Biochemist: The target is a phage protein from Lactococcus, with this sequence: MTPKQKLLNDIKEGMTNGSVTLSVDIVIPDMPRKETVINHRDNFLVKHDYYEKAYDDSLRLLTNSEIRIASYRIGTNYVEVPE

Our starting design is a 68-residue minibinder: MSEPRRELLAFIEEILRNPERFEGEHRVAFLARLARAHREATGKPPEFPRGGRDLRSVRALYERLRAE

Folding the sequences together gives this model.
């Protein structure tokens, strides 16, 4: 299972298991700290569809492969994404 | 003032003029462009005086760059 497939599956599971927030930590080149994008469950489907279209199988942005999702948390489920 | 520095300041002005767009994935894209433009203009990654990457921090960075 690719990191992208796992993220998308975890978001789908979050829709059905009552998770309230999705927190995604993004590495941006030349920034000293990761950027966190937080979404409430009302946006889970929108974010699922966005990540499906915008990121590759390794969770690097298709338009700039230096930008990547390094980790995410949905409810109590925390996942680190391999480089 | 060098051309890369003018372009950096102009881009920061665009961010500050469009505060409603400085959220979520748009913020990630803006920060990525800002970091690249800042390195091109100064040779260094951006330093945010207030410790964060919110609009107050972006404005503080802008004012510091203008004063230099």
């Amino acid at each position: 299972m690719t990191p992208k497939q796992k993220l998308l599956n975890d978001i789908k599971e979050g829709m059905t298991n009552g998770s309230v927030t999705l927190s995604v930590d993004i590495v941006i080149p030349d920034m000293p700290r990761k950027e966190t994008v937080i979404n409430h469950r009302d946006n889970f489907l929108v974010k699922h569809d966005y990540y499906e279209k915008a990121y590759d199988d390794s969770l690097r942005l298709l338009t700039n492969s230096e930008i990547r999702i390094a980790s995410y948390r949905i409810g109590t489920n925390y996942v680190e994404v391999p480089e | 003032m060098s051309e890369p520095r003018r372009e950096l300041l102009a881009f920061i002005e665009e961010i500050l003029r469009n505060p409603e767009r400085f959220e979520g994935e748009h913020r990630v894209a803006f920060l990525a462009r800002l970091a690249r433009a800042h390195r091109e203009a100064t040779g260094k990654p951006p330093e945010f005086p207030r410790g964060g990457r919110d609009l107050r921090s972006v404005r503080a960075l802008y004012e510091r760059l203008r004063a230099e």

Structural biologist: The structures are computed, and every effect on binding is an estimate that no experiment has tested.

Biochemist: Tighter or looser binding after Arg36→Asn and Arg39→Trp?

Structural biologist: Much looser, by prediction. Both sit in the binder's second helix, where Arg36 only grazes target Asn64 but Arg39 forms a salt bridge with target Asp30. Tryptophan cannot pair with that charge, which may matter, but the mutant has no reliable pose to inspect. The starting design remains the incumbent.

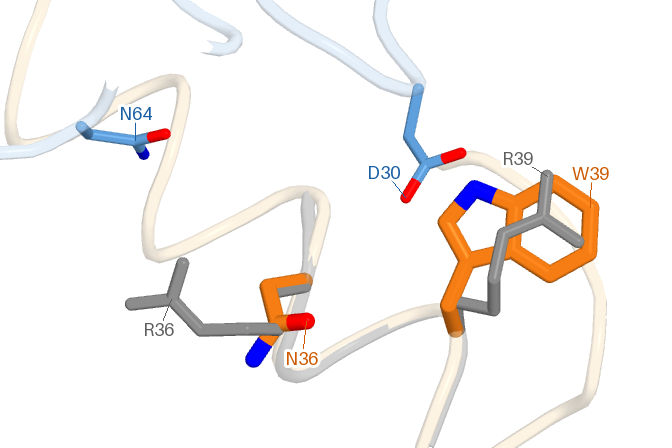
Arg39→Trp and Arg36→Asn overlaid on the earlier pose near target Asp30 and Asn64, with old side chains gray, new ones orange and target residues blue. The close-ups each come from a single predicted structure, whose polar contacts are dashed; only those that persist from model to model count as bonds in the text.

Biochemist: Can you tell me whether Arg39→Lys with Arg53→Ser damages the interface?

Structural biologist: No, the predictions suggest it benefits binding. Lys39 keeps the salt bridge to target Asp30. In the binder's loop, Arg53 pairs with target Glu35 but sits near the like-charged target Arg33. Ser53 hydrogen-bonds to Glu35 instead, plausibly relieving repulsion. The backbones of binder Phe48 and Pro49 now bond to that arginine in place of Gly51, and Phe48 gains contact with target Pro32. This pair becomes the incumbent.

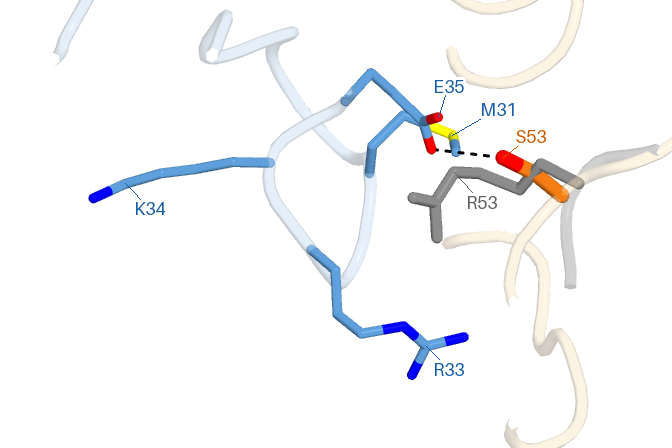
Arg53→Ser beside target Met31, Arg33, Lys34 and Glu35.

Biochemist: What affinity change is expected for Glu25→Pro with Arg36→Phe?

Structural biologist: A large predicted decrease. Glu25, in the second helix, engages a target helix: it pairs with Lys47, rests against Tyr50 and hydrogen-bonds to Tyr51. Proline leaves only a faint touch on Tyr50. Phe36 makes no lasting contact, but the arginine it replaces is already marginal, so I suspect the lost acid.

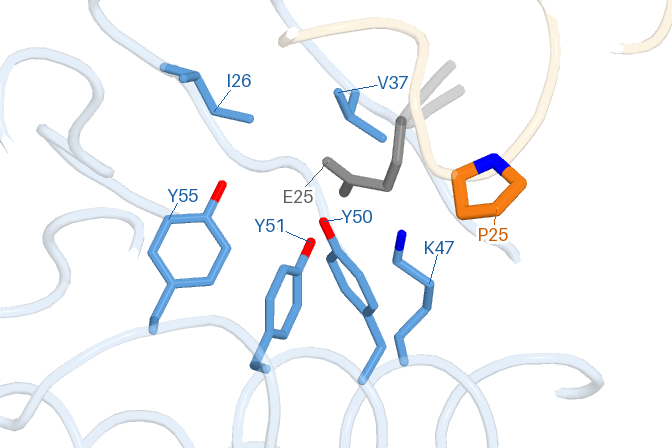
Glu25→Pro near target Lys47, Tyr50 and Tyr51.

Biochemist: Any binding penalty from Leu31→Met and Ser53→Arg?

Structural biologist: Yes, a heavy one in the model. The binder's helical Leu31 nestles against target Ile28, Met31 and Glu35, whereas methionine retains only target Met31. Arg53 regains its salt bridge to Glu35 but again crowds target Arg33, whose bonds to the binder's backbone at Phe48 and Pro49 disappear. Either substitution could be responsible.

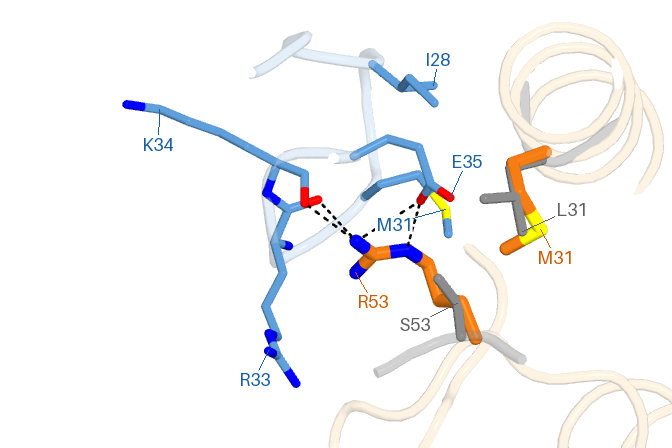
Ser53→Arg and Leu31→Met among target Ile28, Met31, Arg33 and Glu35.

Biochemist: Categorise Glu25→Met with Ala35→Tyr: affinity-enhancing, affinity-reducing or affinity-neutral.

Structural biologist: Affinity-reducing, as modelled. Met25 still lies against target Tyr50 but gives up the polar links to Lys47 and Tyr51. Tyr35, in the second helix, meets target Asp30 and Met31 just as alanine does. Binder Phe48 loses its hold on target Met31 and Pro32, perhaps displaced by the added bulk.

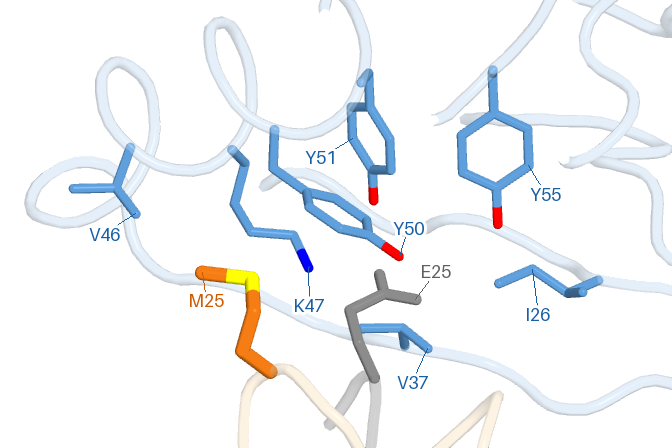
Glu25→Met facing target Lys47, Tyr50 and Tyr51.

Biochemist: Does Lys39→Ser with Gly52→Met make binding tighter or looser?

Structural biologist: Far looser, the calculation suggests, with no dependable placement of the binder. Serine is short and uncharged, so it cannot reproduce the salt bridge to target Asp30. Gly52 only skims target Arg33, though its flexibility may serve the binder's loop. I can't separate the two effects.

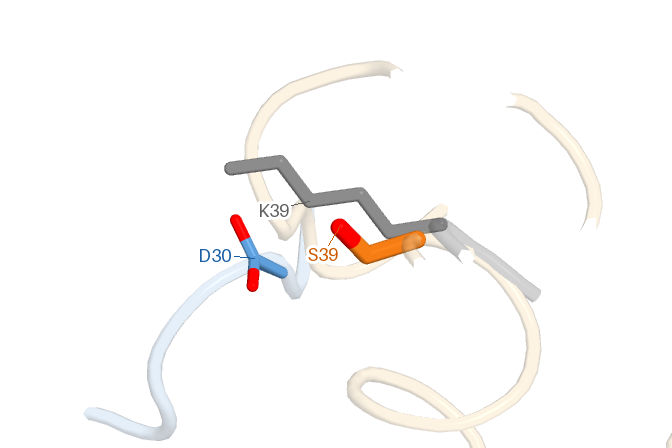
Lys39→Ser overlaid on the earlier pose beside target Asp30.

Biochemist: Would Glu25→Gln with Phe48→Gly harm the interface?

Structural biologist: Yes, predicted binding suffers badly. Glutamine has glutamate's shape without its charge, and keeps target Tyr50 while losing Lys47 and Tyr51. Gly48 removes the ring covering target Met31 and Pro32, and the backbone bond to target Arg33 goes too. Binder Ser53 also releases target Glu35.

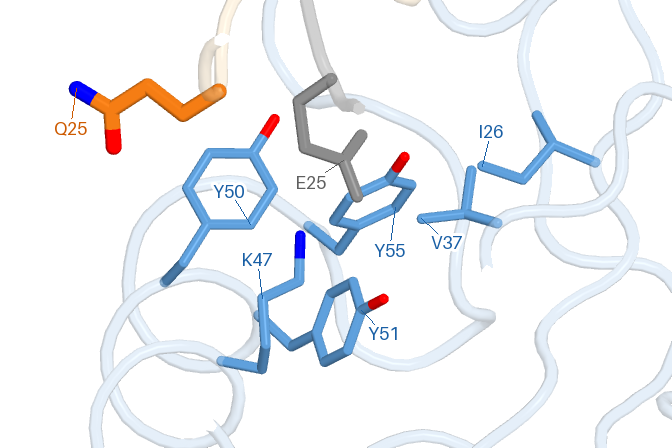
Glu25→Gln alongside target Lys47, Tyr50 and Tyr51.

Biochemist: How is affinity expected to change with Ala35→Pro and Pro49→Glu?

Structural biologist: It is expected to fall sharply. Pro35 still meets target Asp30 and Met31, but proline can distort a helix, and binder Val28 loses target Ile28. In the binder's loop, positions 48 and 49 both lose their backbone bonds to target Arg33, which turns to Gly51. Glu49 finds no steady partner.

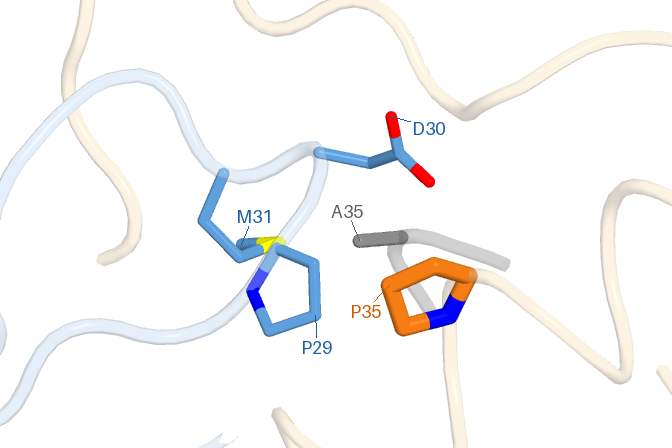
Ala35→Pro next to target Pro29, Asp30 and Met31.

Biochemist: Do Val28→Ala and Pro45→Ala carry a binding penalty?

Structural biologist: Yes, a large computed penalty. Val28, on the second helix, fits against target Ile26 and Ile28, while the loop's Pro45 leans on target Asp30. The alanines leave only glancing contacts, and binder Glu25 loses its polar links to target Lys47 and Tyr51. The smaller side chains probably seat the binder less well.

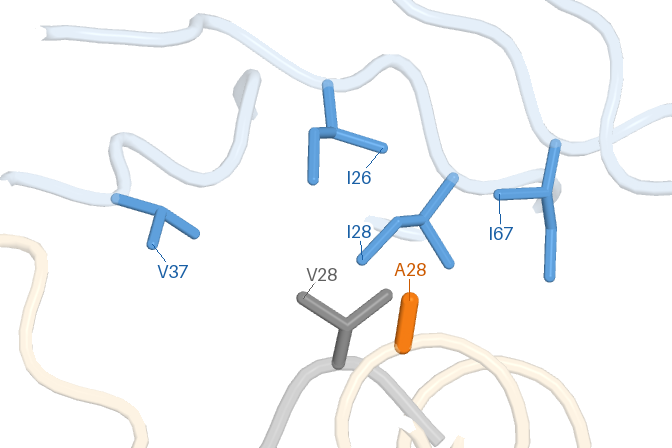
Val28→Ala amid target Ile26, Ile28, Val37 and Ile67.

Biochemist: Is Glu25→Asp with Arg50→Glu affinity-enhancing, affinity-reducing or affinity-neutral?

Structural biologist: Affinity-enhancing, by prediction, and it becomes the incumbent. The shorter acid keeps target Lys47 and Tyr50, though its hydrogen bond to Tyr51 is absent here, as is binder Pro49's bond to target Arg33. Position 50, in the binder's loop, has no persistent contact before or after. The contacts don't explain this gain.

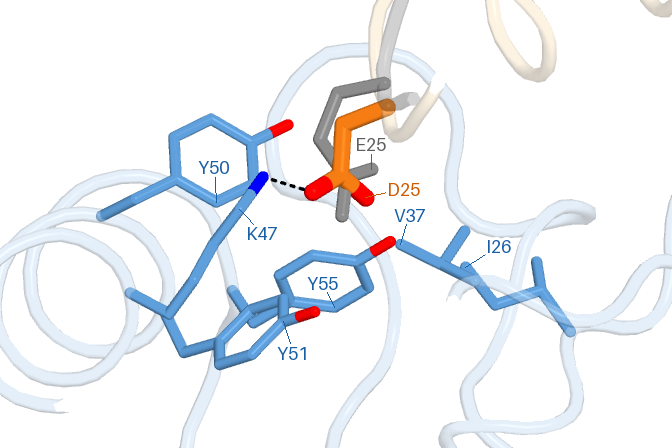
Glu25→Asp near target Lys47, Tyr50 and Tyr51.

Biochemist: Tighter or looser with Asp25→Ile and Ser53→Tyr?

Structural biologist: Looser, as modelled. Ile25 touches target Tyr50 but cannot pair with Lys47. Tyr53 trades the hydrogen bond to target Glu35 for broad contact with target Met31, Pro32, Arg33 and Glu35, plus a bond to that arginine's backbone. The extra surface apparently fails to repay the lost polar interactions.

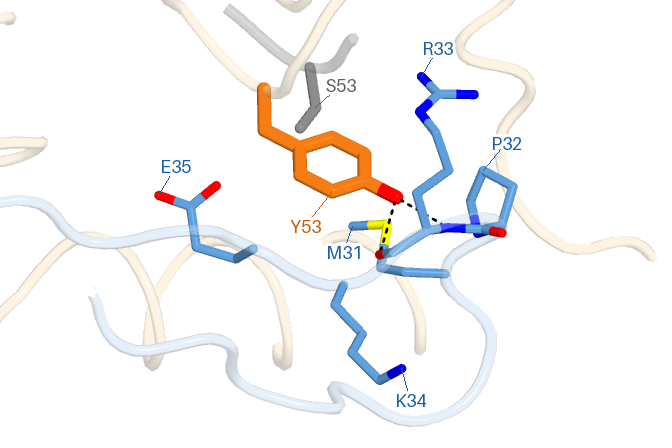
Ser53→Tyr beside target Met31, Pro32, Arg33 and Glu35.

Biochemist: Can you say whether Asp25→Pro with Arg27→Lys damages the interface?

Structural biologist: Yes, binding likely suffers in the model. Lys27, in the second helix, preserves arginine's salt bridge to target Glu35. Pro25 contacts target Tyr50 and bonds to it through the backbone, but abandons Lys47. Binder Leu31 and Pro45 also lose contacts, and a new bridge from binder Arg36 to target Glu66 seems insufficient compensation.

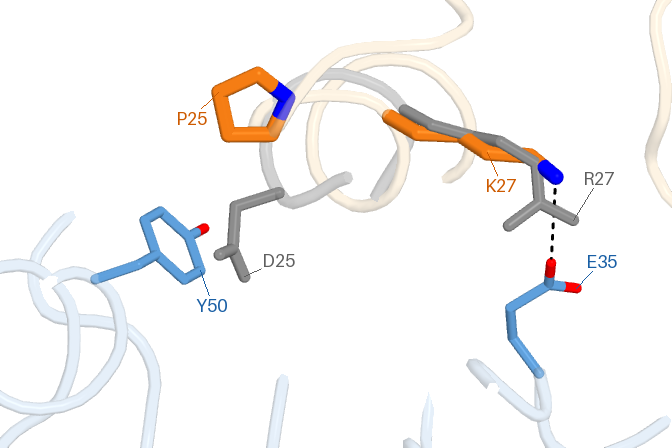
Asp25→Pro and Arg27→Lys near target Tyr50 and Glu35, with the old binder overlaid on the new pose.

Biochemist: What is the expected affinity change for Pro46→Asn with Gly52→Tyr?

Structural biologist: A steep computed decrease. In the binder's loop, Asn46 turns proline's faint contacts into a backbone bond with target Asp30 and packing against Met31. However, Tyr52 loses glycine's light touch on target Arg33, and binder Phe48 no longer bonds to that arginine. The loop's shape may depend on the proline, the glycine or both.

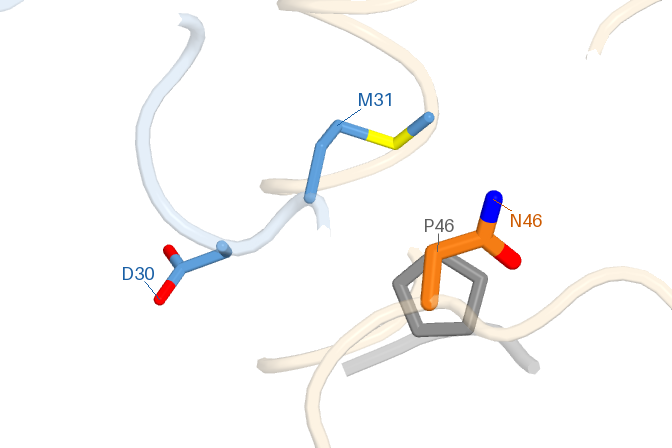
Pro46→Asn next to target Asp30 and Met31.

Biochemist: Any penalty from Asp25→Ile with Pro45→Asn?

Structural biologist: Yes, a severe one is predicted. Ile25 merely brushes target Lys47 and this time misses Tyr50 too. Asn45 maintains contact with target Asp30, although it lacks proline's rigidity. The missing salt bridge is the clearest suspect, and a slacker loop may contribute.

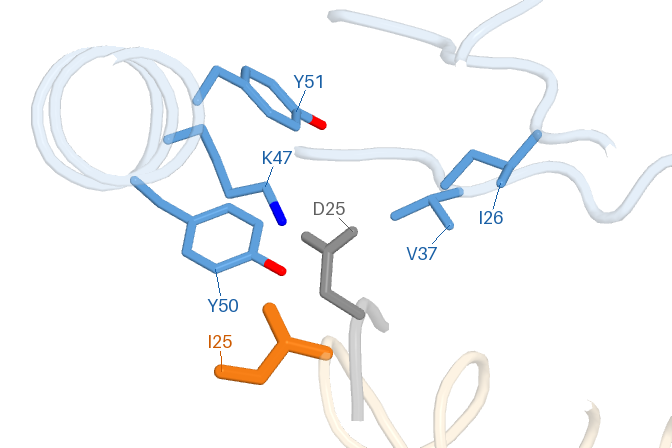
Asp25→Ile facing target Lys47, Tyr50 and Tyr51.

Biochemist: Categorise Pro46→Trp with Gly52→Trp: enhancing, reducing or neutral for affinity.

Structural biologist: Strongly affinity-reducing, by prediction. Trp46 hardly reaches target Asp30 and Pro32, and Trp52 settles against nothing on the target. Meanwhile binder Pro45 loses target Asp30, and Phe48 loses its bond to target Arg33. The large rings seem to disturb the loop without gaining anything.

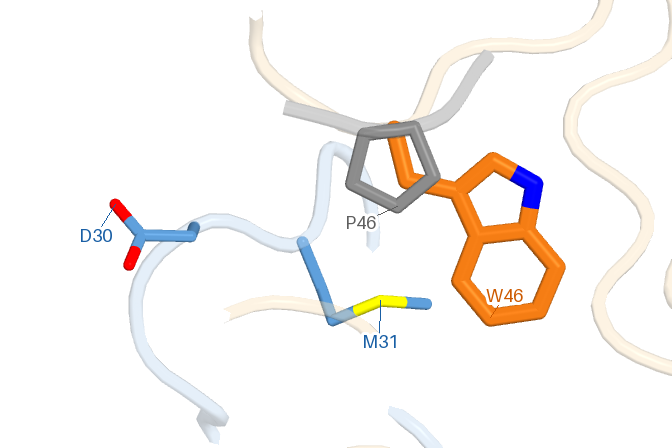
Pro46→Trp near target Asp30 and Met31.

Biochemist: Is binding tighter or looser after Leu31→Gln and Ala32→Gly?

Structural biologist: Much looser, in the model. Gln31 keeps leucine's neighbours and adds a hydrogen bond to target Glu35, while Gly32, like alanine, only skirts target Ile28 and Ile67. Yet binder Ala35 loses target Asp30 and Met31, and Phe48 loses target Arg33. A polar group may suit this greasy patch poorly, and glycine may weaken the helix.

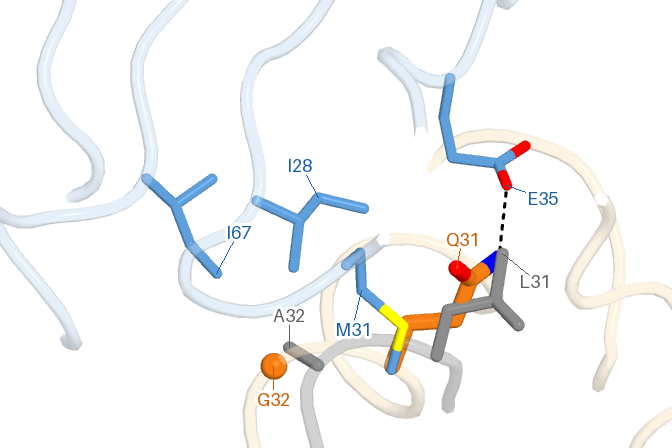
Leu31→Gln and Ala32→Gly among target Ile28, Met31, Glu35 and Ile67.

Biochemist: Does Arg27→Gln with Phe48→Leu hurt the interface?

Structural biologist: Yes, computed binding suffers greatly. Gln27 reduces the salt bridge with target Glu35 to a neutral hydrogen bond. Leu48 retains target Met31 and the backbone bond to Arg33 but no longer covers Pro32, and binder Pro45 slips off target Asp30. Both the charge and the ring plausibly matter.

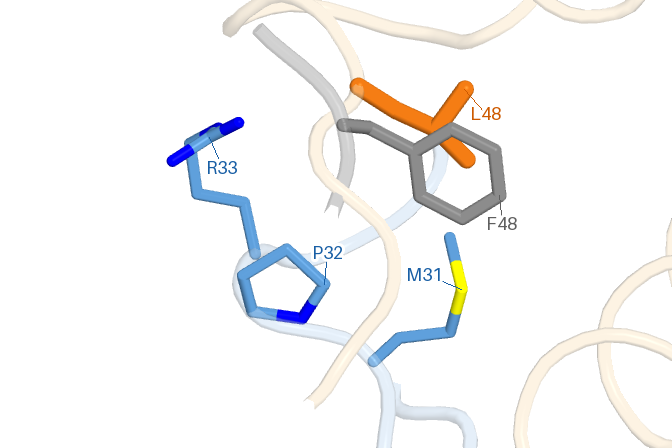
Phe48→Leu beside target Met31, Pro32 and Arg33.

Biochemist: What affinity change do you expect from the binder substitutions Phe30→Tyr and Arg33→Glu?

Structural biologist: A predicted increase, making this mutant the incumbent. Both lie in the second helix, and neither position has sustained contact with the target before or after. An effect on the binder's own fold or overall charge is possible, but the contacts offer no explanation.

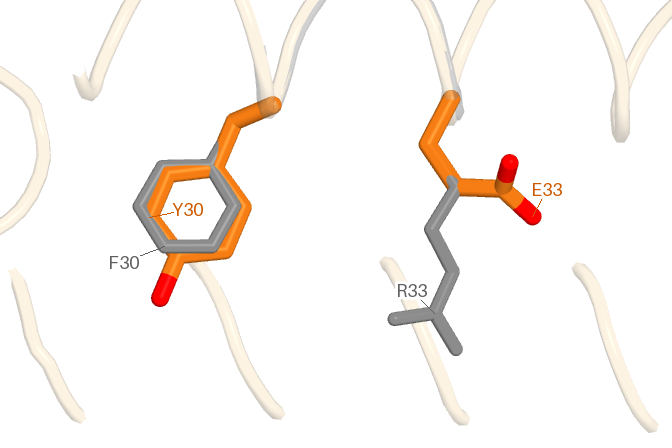
Phe30→Tyr and Arg33→Glu on the binder, with no target residue close enough to be drawn.

Biochemist: Is there a binding penalty for Pro45→Asp with Ser53→Asn?

Structural biologist: Yes, a large one as modelled. Asp45 still touches target Asp30, but now sets one negative charge against another. Asn53 rests on target Met31 instead of hydrogen-bonding to Glu35, and binder Phe48 loses its bond to target Arg33. Repulsion and the lost bonds could each contribute.

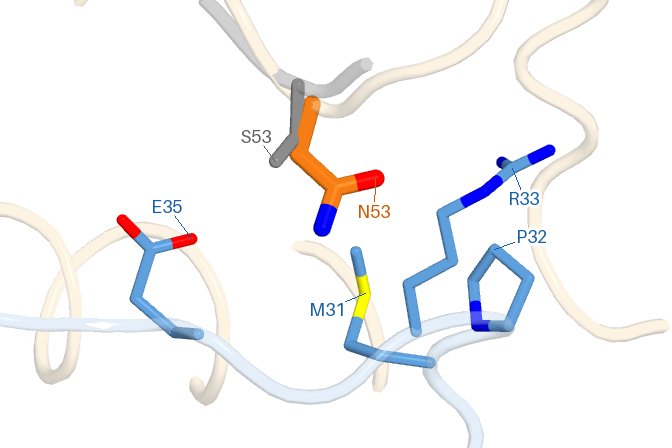
Ser53→Asn near target Met31, Pro32, Arg33 and Glu35.

Biochemist: Which design comes out best overall?

Structural biologist: The one carrying Glu25→Asp, Phe30→Tyr, Arg33→Glu, Arg39→Lys, Arg50→Glu and Arg53→Ser. Its predicted binding is far better than the starting design's, and its interface is confidently modelled. Its sequence is: MSEPRRELLAFIEEILRNPERFEGDHRVAYLAELARAHKEATGKPPEFPEGGSDLRSVRALYERLRAE

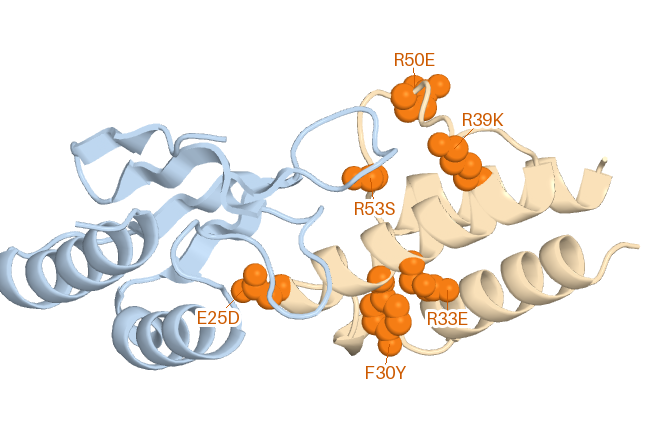
The final complex, with the target pale blue, the binder pale orange and side chains that differ from the start as orange spheres.

Biochemist: So what does this target want from a binder?

Structural biologist: The predictions favor a hydrophobic helical face bordered by complementary charges. Binder position 25 suits an acid: the final Asp25 pairs with target Lys47, contacts Val37 and Tyr50, and hydrogen-bonds to Tyr51. Positive side chains at 27 and 39 pair with target Glu35 and Asp30. Between them, binder Val28 covers target Ile26 and Ile28, Leu31 meets target Met31, and the small Ala32 and Ala35 fit against target Ile67 and the Asp30–Met31 stretch, respectively.

In the binder's loop, they favor Pro45 against target Asp30, an aromatic Phe48 over target Met31 and Pro32, a backbone that can bond to target Arg33, and a small Ser53 bonding to target Glu35.

Since the substitutions come in pairs, individual roles remain inferences. Still, the predictions argue against removing those charges, shrinking Val28 or Phe48, putting proline at 25 or 35, adding bulk at 46 and 52, or placing like charges beside target Asp30 and Arg33.